# A minibinder for a nucleoside diphosphate kinase regulator

The starting design is a helical minibinder of 84 residues with no well-defined predicted position on its target, a nucleoside diphosphate kinase regulator from Gammaproteobacteria. All structures and changes in binding described here are computed, not measured in a laboratory.

Target sequence, possibly a single domain of the protein: MSIPPHIRMSATDLARIETLLETLTPQQCPGLETLEAELARAEILPLAQMPDNVVRMHSRVRFRLLPGDSEFCLTLVYPHEVQGQQERISILAPVGSALLGLTVGDRIDWPGPGGKPLRVELIDVSHAAL

Starting design: SRLEELFERLMRLMRRNPFMDPWWIAEFQRFRDQLFEGEGPFDEEEFLEFLDDLLDYAEEYSGDDEDFLREFREVVEEIRREFQ

This is the structural model for those sequences.
Amino acid sequence: MSIPPHIRMSATDLARIETLLETLTPQQCPGLETLEAELARAEILPLAQMPDNVVRMHSRVRFRLLPGDSEFCLTLVYPHEVQGQQERISILAPVGSALLGLTVGDRIDWPGPGGKPLRVELIDVSHAAL
Amino acid sequence: SRLEELFERLMRLMRRNPFMDPWWIAEFQRFRDQLFEGEGPFDEEEFLEFLDDLLDYAEEYSGDDEDFLREFREVVEEIRREFQ
């Protein structure tokens, strides 16, 4: 629990996420303040400079929830893009917020359901070729 | 069966909620697999406790969508009635 991982974000993703968050209240999104704090400390890069091993919006991410060994492989999307798809996780879900900007191998503690902490470990990231 | 239909309906509601963490979906699937696929013993008390926790989460993380909450509560209650 010493130092939270360094996070990096494209300027494009930051702008879109900030616009989304302006439409929400803390009552609508309990993790709002935590997500805003993470965005404020992120290193912002031009899209062309974003490393391939860093989670971006629309990245396909493989991750593990700790303790335990449950692994998931989902695509990080905006809320309106979830559309009942089982392979997608919203940026507004606590685990989705925790994943944004992580580099493969990072672990992060994040506020979880009912205030119970989650520890998320990023295993792999990929991006659509097109 | 009626119970399988209710489980599928609840799963669809969970997947449509943009705040629903994948842990909840995975745990619900685990109970479904125990009950309908024979993948281990099904513990009714543990399942009912899980439903209580899930409903508390939905109440907190609904984005103030009262239509979603009303349907979610209804399905959870119908599932509980199958175990009475």

Each round mutates the best design so far and is judged against it. Mutations are always in the binder.

## The loop between helices 1 and 2

In round 1, the F19W and E60P variant is predicted to recognize the target more poorly than the starting design. Binder Phe19, in a loop, gains a larger ring, while Glu60 in helix 3 becomes proline, which tends to disrupt helices. Neither design docks convincingly, so contacts cannot explain the loss.

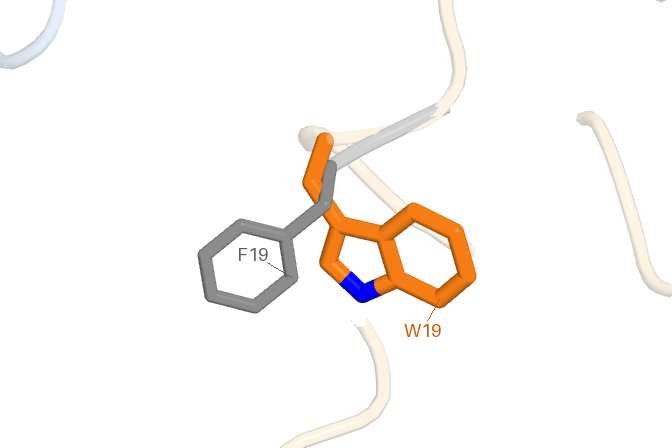
F19W with the old binder laid onto the new pose, the old side chain gray and the new one orange; target residues, blue in these close-ups, are too distant to be drawn. Here and below, any dashes link polar atoms that lie close in one sampled model; the text counts only contacts that most of the models share.

In round 2, R15T with D21R likely disfavors complex formation. The pair removes a positive charge from helix 1 and reverses a negative one in the loop. The binder's placement remains uncertain, leaving the cause open.

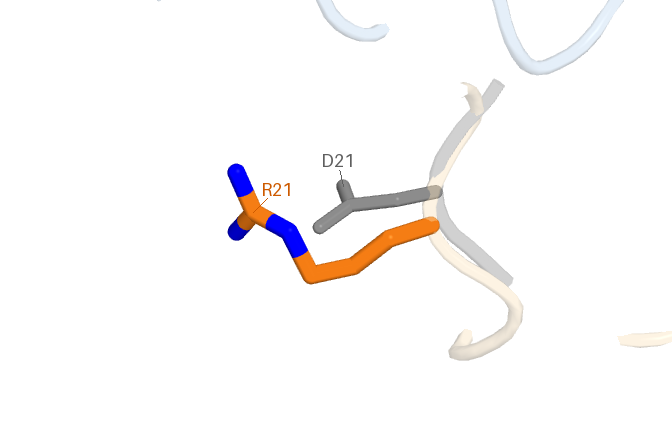
D21R with the old binder laid onto the new pose, and no target residue near enough to show.

Carrying F19Y and P22L in round 3, the binder is predicted to be weaker than the starting design. The loop ring gains a hydroxyl, and a flexible leucine replaces the rigid proline at the start of helix 2. Again there is no reliable interface to interpret.

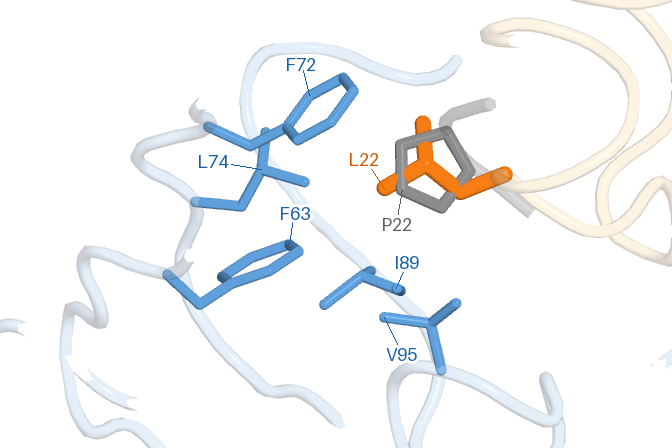
P22L with target Phe63, Phe72, Leu74, Ile89 and Val95.

In round 4, R15Y with F19Y is expected to leave the complex about as stable as before. A defined pose does emerge, with binder Tyr15 against target Gly84 and Gln86. Binder Tyr19 lies against target Gln28, Cys29 and Leu92 and hydrogen-bonds to the Gln28 backbone. These contacts bring no clear gain, and the starting design is retained.

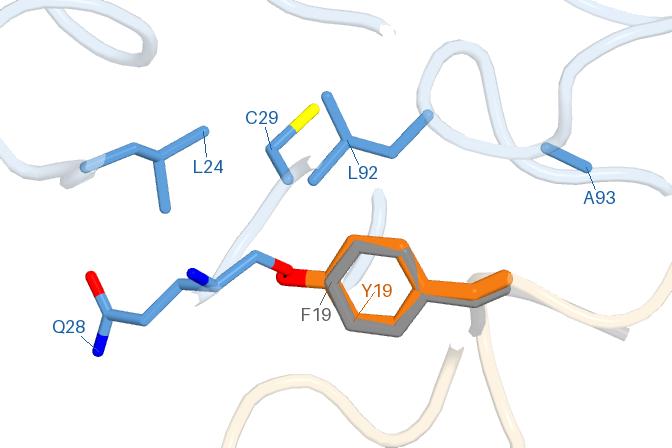
F19Y with target Leu24, Gln28, Cys29, Leu92 and Ala93.

## The end of helix 3 and the following loop

Were the binder to take on S62N, as in round 5, the predicted result would be an improvement in binding. The binder now has a defined pose, although its Asn62 makes no lasting contact with the target. Asparagine often suits tight turns, so it may act indirectly by shaping this loop. S62N is carried forward.

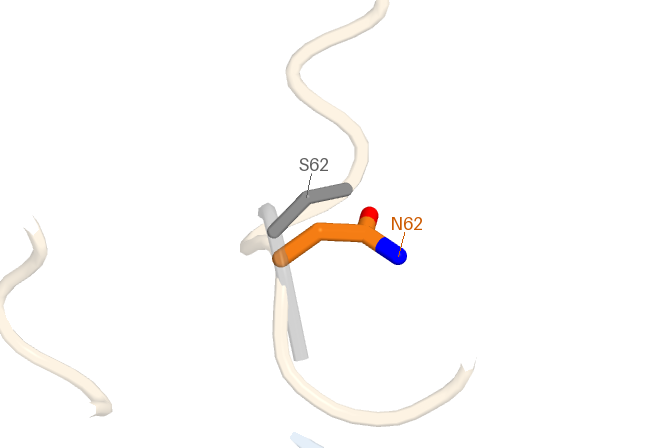
S62N, with no target residue close enough to be drawn.

As far as predicted binding goes, round 6's Y57V with Y61V is strongly detrimental. Binder Tyr57 in helix 3 rests on target Pro113, and Tyr61 in the loop touches target Pro30, Pro94 and Pro113. With the valines, the pose becomes uncertain. Aromatic faces fit well against proline rings, and valine probably lacks the necessary reach and surface, though the two mutations cannot be judged separately.

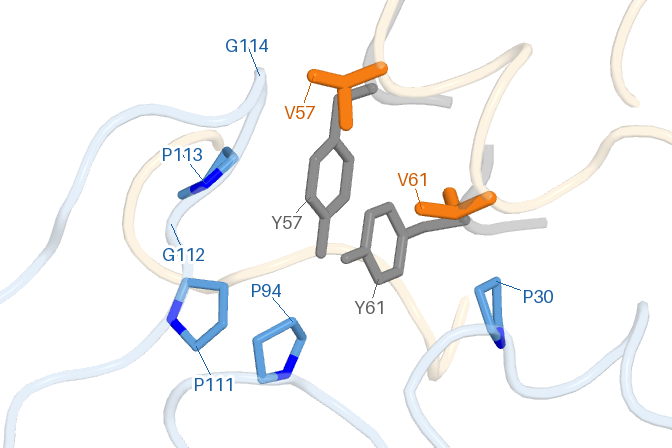
Y61V and Y57V with target Pro30, Pro94 and the stretch from Pro111 to Gly114.

In the R15S and Y57I variant of round 7, predicted recognition is far poorer than in the best design so far. Binder Arg15 lies along target Gly84 and Gln86, which serine may be too short to reach, and isoleucine removes the ring facing target Pro113. The binder no longer docks reliably. Both pairs that replace Tyr57 fare badly, suggesting without proving that its ring matters.

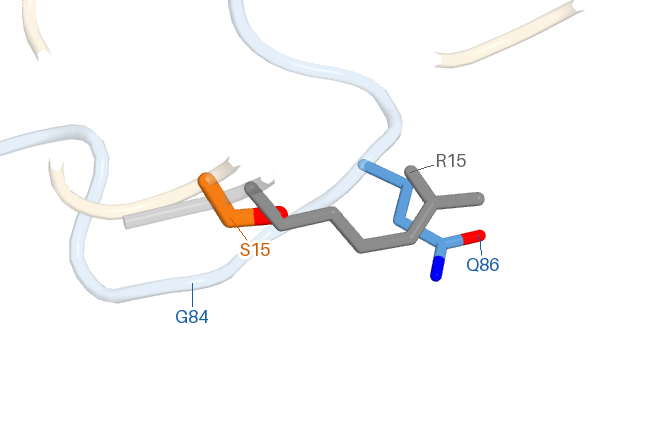
R15S with target Gly84 and Gln86.

## Helix 2 and the loops on either side

In round 8, P22Y with W23K likely works against complex formation. Binder Pro22 sits in a hydrophobic pocket formed by target Phe63, Phe72, Leu74, Ile89 and Val95, with Trp23 beside it on target Leu65. The variant has no settled pose. Tyrosine may overfill the pocket, or lysine may place a charge unfavorably beside it.

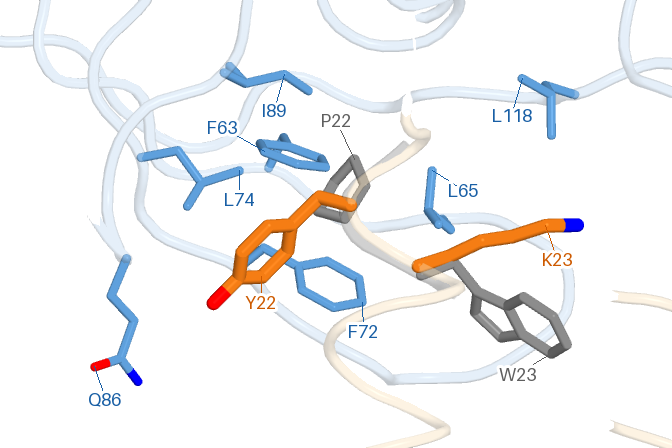
P22Y and W23K with target residues including Phe63, Leu65, Phe72, Leu74 and Ile89.

With D64E in round 9, the binder is predicted to hold the target about as well as the best design so far. Binder Asp64, in the loop after helix 3, touches target Gln28, and the longer glutamate also reaches Gln27. Elsewhere, binder Trp23 picks up target Pro113. The added contacts seem to count for little, and Asp64 stays.

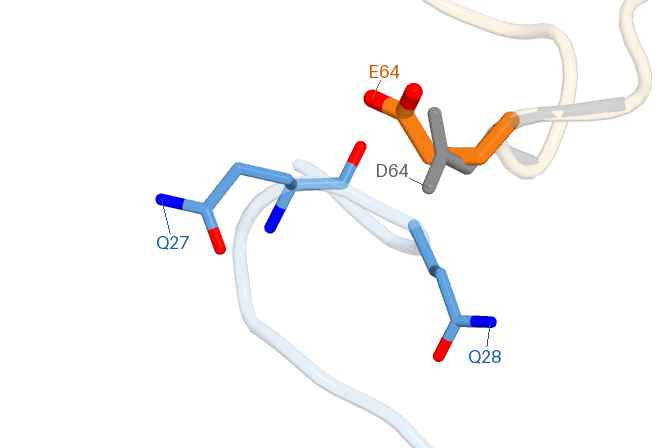
D64E with target Gln27 and Gln28.

Round 10's mutation, F19W alone, is expected to weaken the complex. Binder Phe19 fits against target Gln28, Cys29 and Leu92, whereas the tryptophan variant cannot be placed with confidence. The double ring is plausibly too bulky for this site.

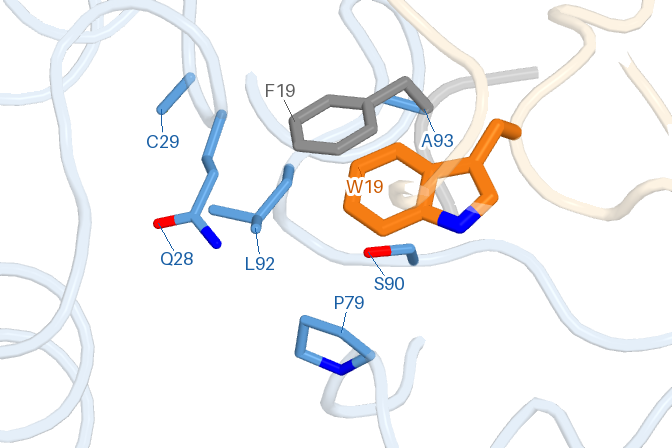
F19W with target Gln28, Cys29, Pro79, Ser90, Leu92 and Ala93.

If the binder takes on F19H instead, in round 11, the predicted result is a large loss of binding. The pose again becomes uncertain, and the contacts with target Gln28, Cys29 and Leu92 can no longer be established. Histidine is smaller and more polar than phenylalanine, so this site appears to want a nonpolar face as well as the right size.

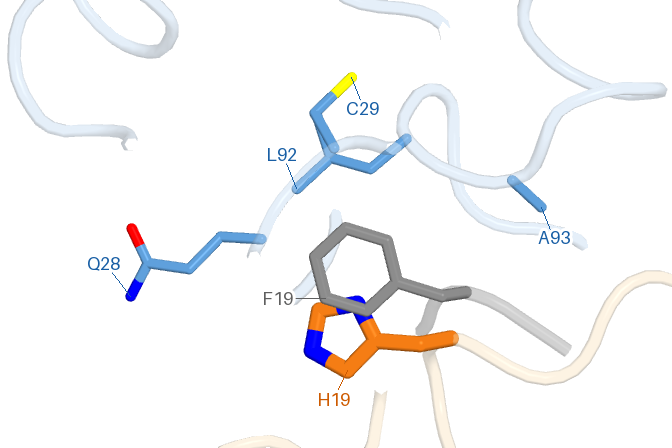
F19H with target Gln28, Cys29, Leu92 and Ala93.

For predicted binding, W23F with D64N in round 12 is roughly neutral. Binder Phe23 only grazes target Leu65 and Phe72, where tryptophan rests firmly on Leu65, and the uncharged Asn64 loosens the contact with target Gln28. Neither the large ring nor the negative charge seems essential. The pair is not kept.

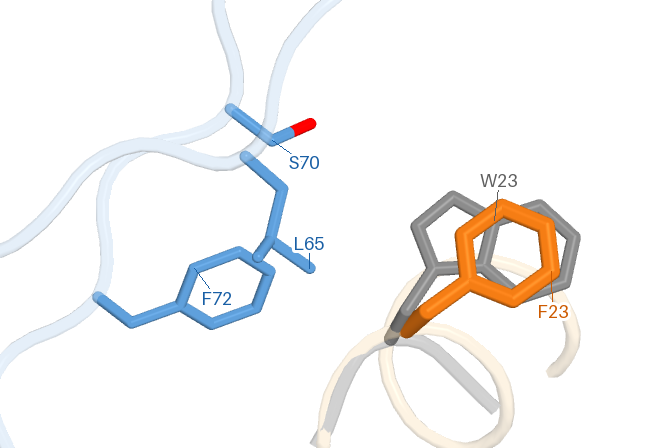
W23F with target Leu65, Ser70 and Phe72.

In round 13, the P22F and G63F variant is modelled as recognizing the target less well. One ring replaces binder Pro22 in the hydrophobic pocket, the other replaces a loop glycine that brushes target Gln28, and the pose loses definition. Leucine, tyrosine and phenylalanine at position 22 all occur in losing pairs, consistent with a pocket suited to compact proline, although none is tested alone.

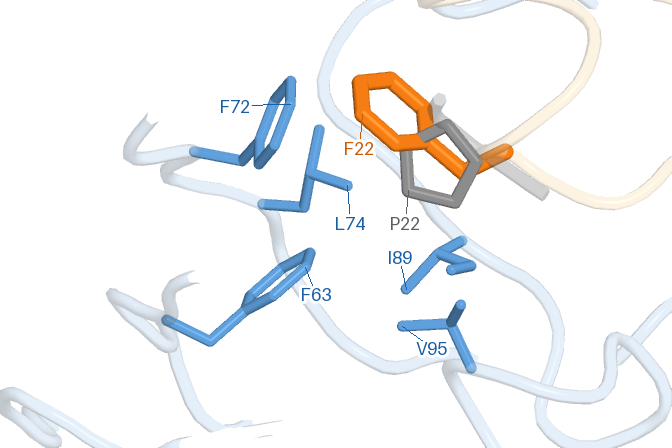
P22F with target Phe63, Phe72, Leu74, Ile89 and Val95.

## Backbone contacts and the surrounding rim

In round 14, P18V with F68Y likely favors complex formation. Like the proline it replaces, binder Val18 in the first loop touches target Pro79, and its backbone hydrogen-bonds to target Ser90 and the Ala93 backbone. Binder position 68, in helix 4, has no persistent target contact with either ring. The contacts therefore do not explain the gain or assign it to one mutation. Both are carried forward.

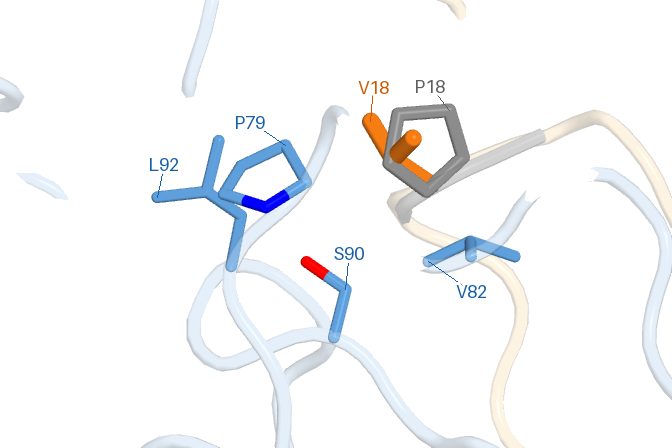
P18V with target Pro79, Val82, Ser90 and Leu92.

Bearing Y61W in round 15, the binder is probably about equal in affinity to the best design so far. Binder Trp61 keeps target Pro30 and Pro94 but exchanges Pro113 for Gly31, while binder Phe19 loses target Gln28. Either aromatic ring appears able to cover this proline-rich surface, and tyrosine stays.

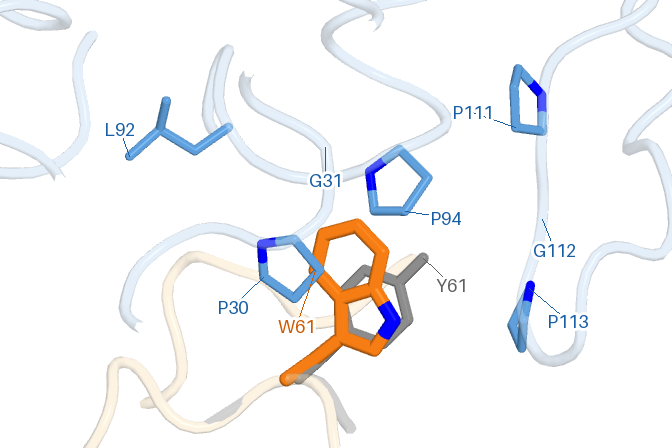
Y61W with target residues including Pro30, Gly31, Pro94 and Pro113.

Round 16's V18I with G63N is expected to weaken the complex greatly. Binder Ile18 keeps target Pro79 and the hydrogen bond to Ser90 but loses the one to the Ala93 backbone. Binder Asn63 skims target Gln28 as glycine does, yet neighboring Asp64 loses target Gln27 and Gln28. Both loops may be displaced, one by extra bulk and the other by losing glycine's backbone freedom.

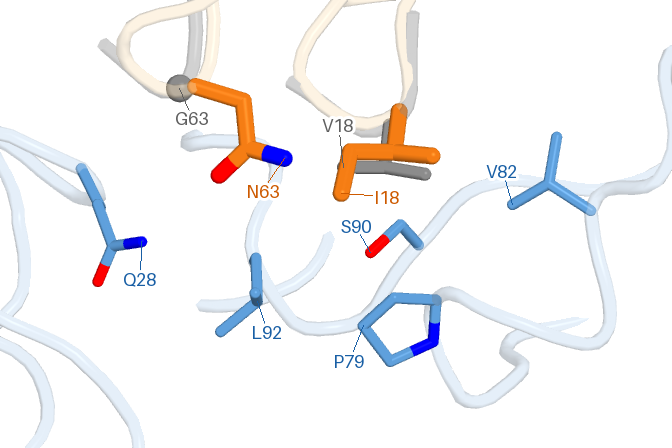
V18I and G63N with target Gln28, Pro79, Val82, Ser90 and Leu92.

Were helix 2 to take on A26G and Q29F, as in round 17, the prediction is a steep loss of binding. The methyl group of binder Ala26 touches target Phe72, a contact that glycine gives up. Binder Phe29, like the glutamine before it, hardly meets target Gln86. Glycine may also destabilize the helix, while the new ring finds little to cover.

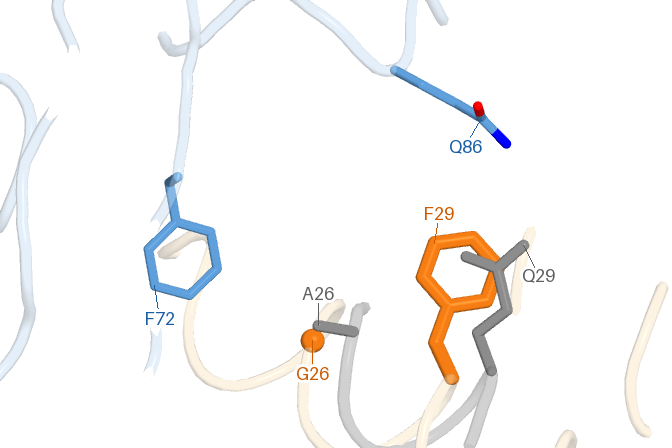
A26G and Q29F with target Phe72 and Gln86.

As far as predicted binding goes, round 18's R15Y with W23Q is strongly beneficial. In the best design so far, binder Arg15 touches target Gln86 and hydrogen-bonds to it. Tyrosine gives up that bond but lies across both Gly84 and Gln86, where glycine's exposed backbone may suit a flat ring. Binder Gln23 keeps the contact with target Leu65 using a smaller, polar side chain. Neither mutation is isolated, and R15Y with F19Y is neutral in round 4, so the credit belongs to the pair. Both are carried forward.

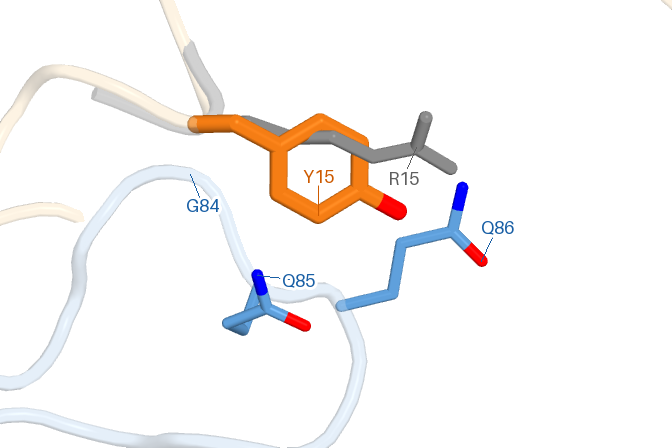
R15Y with target Gly84, Gln85 and Gln86.

In the D21V and G63Q variant of round 19, predicted recognition falls far below that of the best design so far. Binder Asp21 lies against target Pro94 and Val95 and hydrogen-bonds to the Val95 backbone, which a valine side chain cannot do. Glutamine replaces the loop glycine near target Gln28. The pose becomes unreliable, and either change could be responsible.

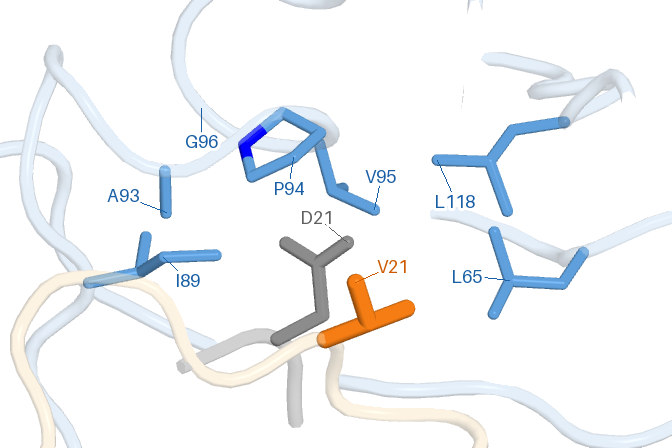
D21V with target residues including Ala93, Pro94, Val95 and Gly96.

## What this target wants from a binder

The best design overall comes from round 18 and carries R15Y, P18V, W23Q, S62N and F68Y. Its interface is confidently modelled, and it is predicted to bind far better than the starting design.

Final design: SRLEELFERLMRLMYRNVFMDPQWIAEFQRFRDQLFEGEGPFDEEEFLEFLDDLLDYAEEYNGDDEDYLREFREVVEEIRREFQ

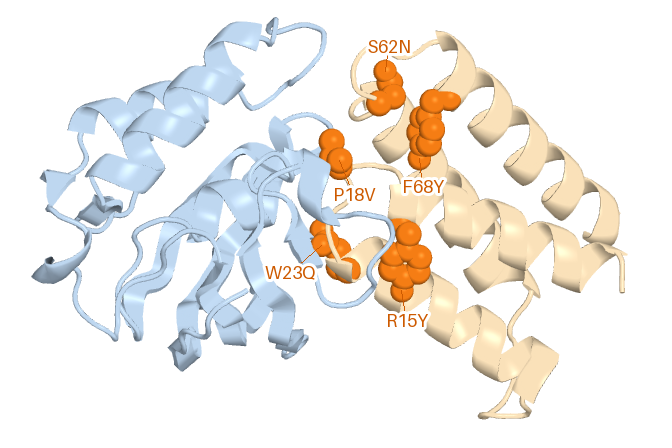
The whole final complex, with the target pale blue, the binder pale orange and side chains that differ from the start as orange spheres.

The predictions favor an interface centered on the binder's first loop and the start of helix 2. Compact Pro22 occupies the hydrophobic pocket, with Ala26 against target Phe72. Val18 meets target Pro79 and Val82 while its backbone bonds to Ser90 and Ala93, and Asp21 supplies a hydrogen-bond acceptor for the target's Val95 backbone. Position 19 favors a phenylalanine-sized, largely nonpolar ring, with tryptophan and histidine each predicted to weaken binding.

Around this core, the predictions favor Tyr15 over the target's Gly84 and Gln86, together with Gln23 beside target Leu65. Aromatic rings at binder positions 57 and 61 suit the target's prolines, with Glu60 also touching target Pro113 and bonding to the Gly114 backbone. Asn62 appears to help indirectly, while position 64 tolerates modest polar changes.

On the evidence of paired mutations, the predictions argue against larger residues at binder position 22, isoleucine at 18, glycine at 26, aliphatic replacements for the two proline-facing tyrosines, and giving up Asp21 or Gly63.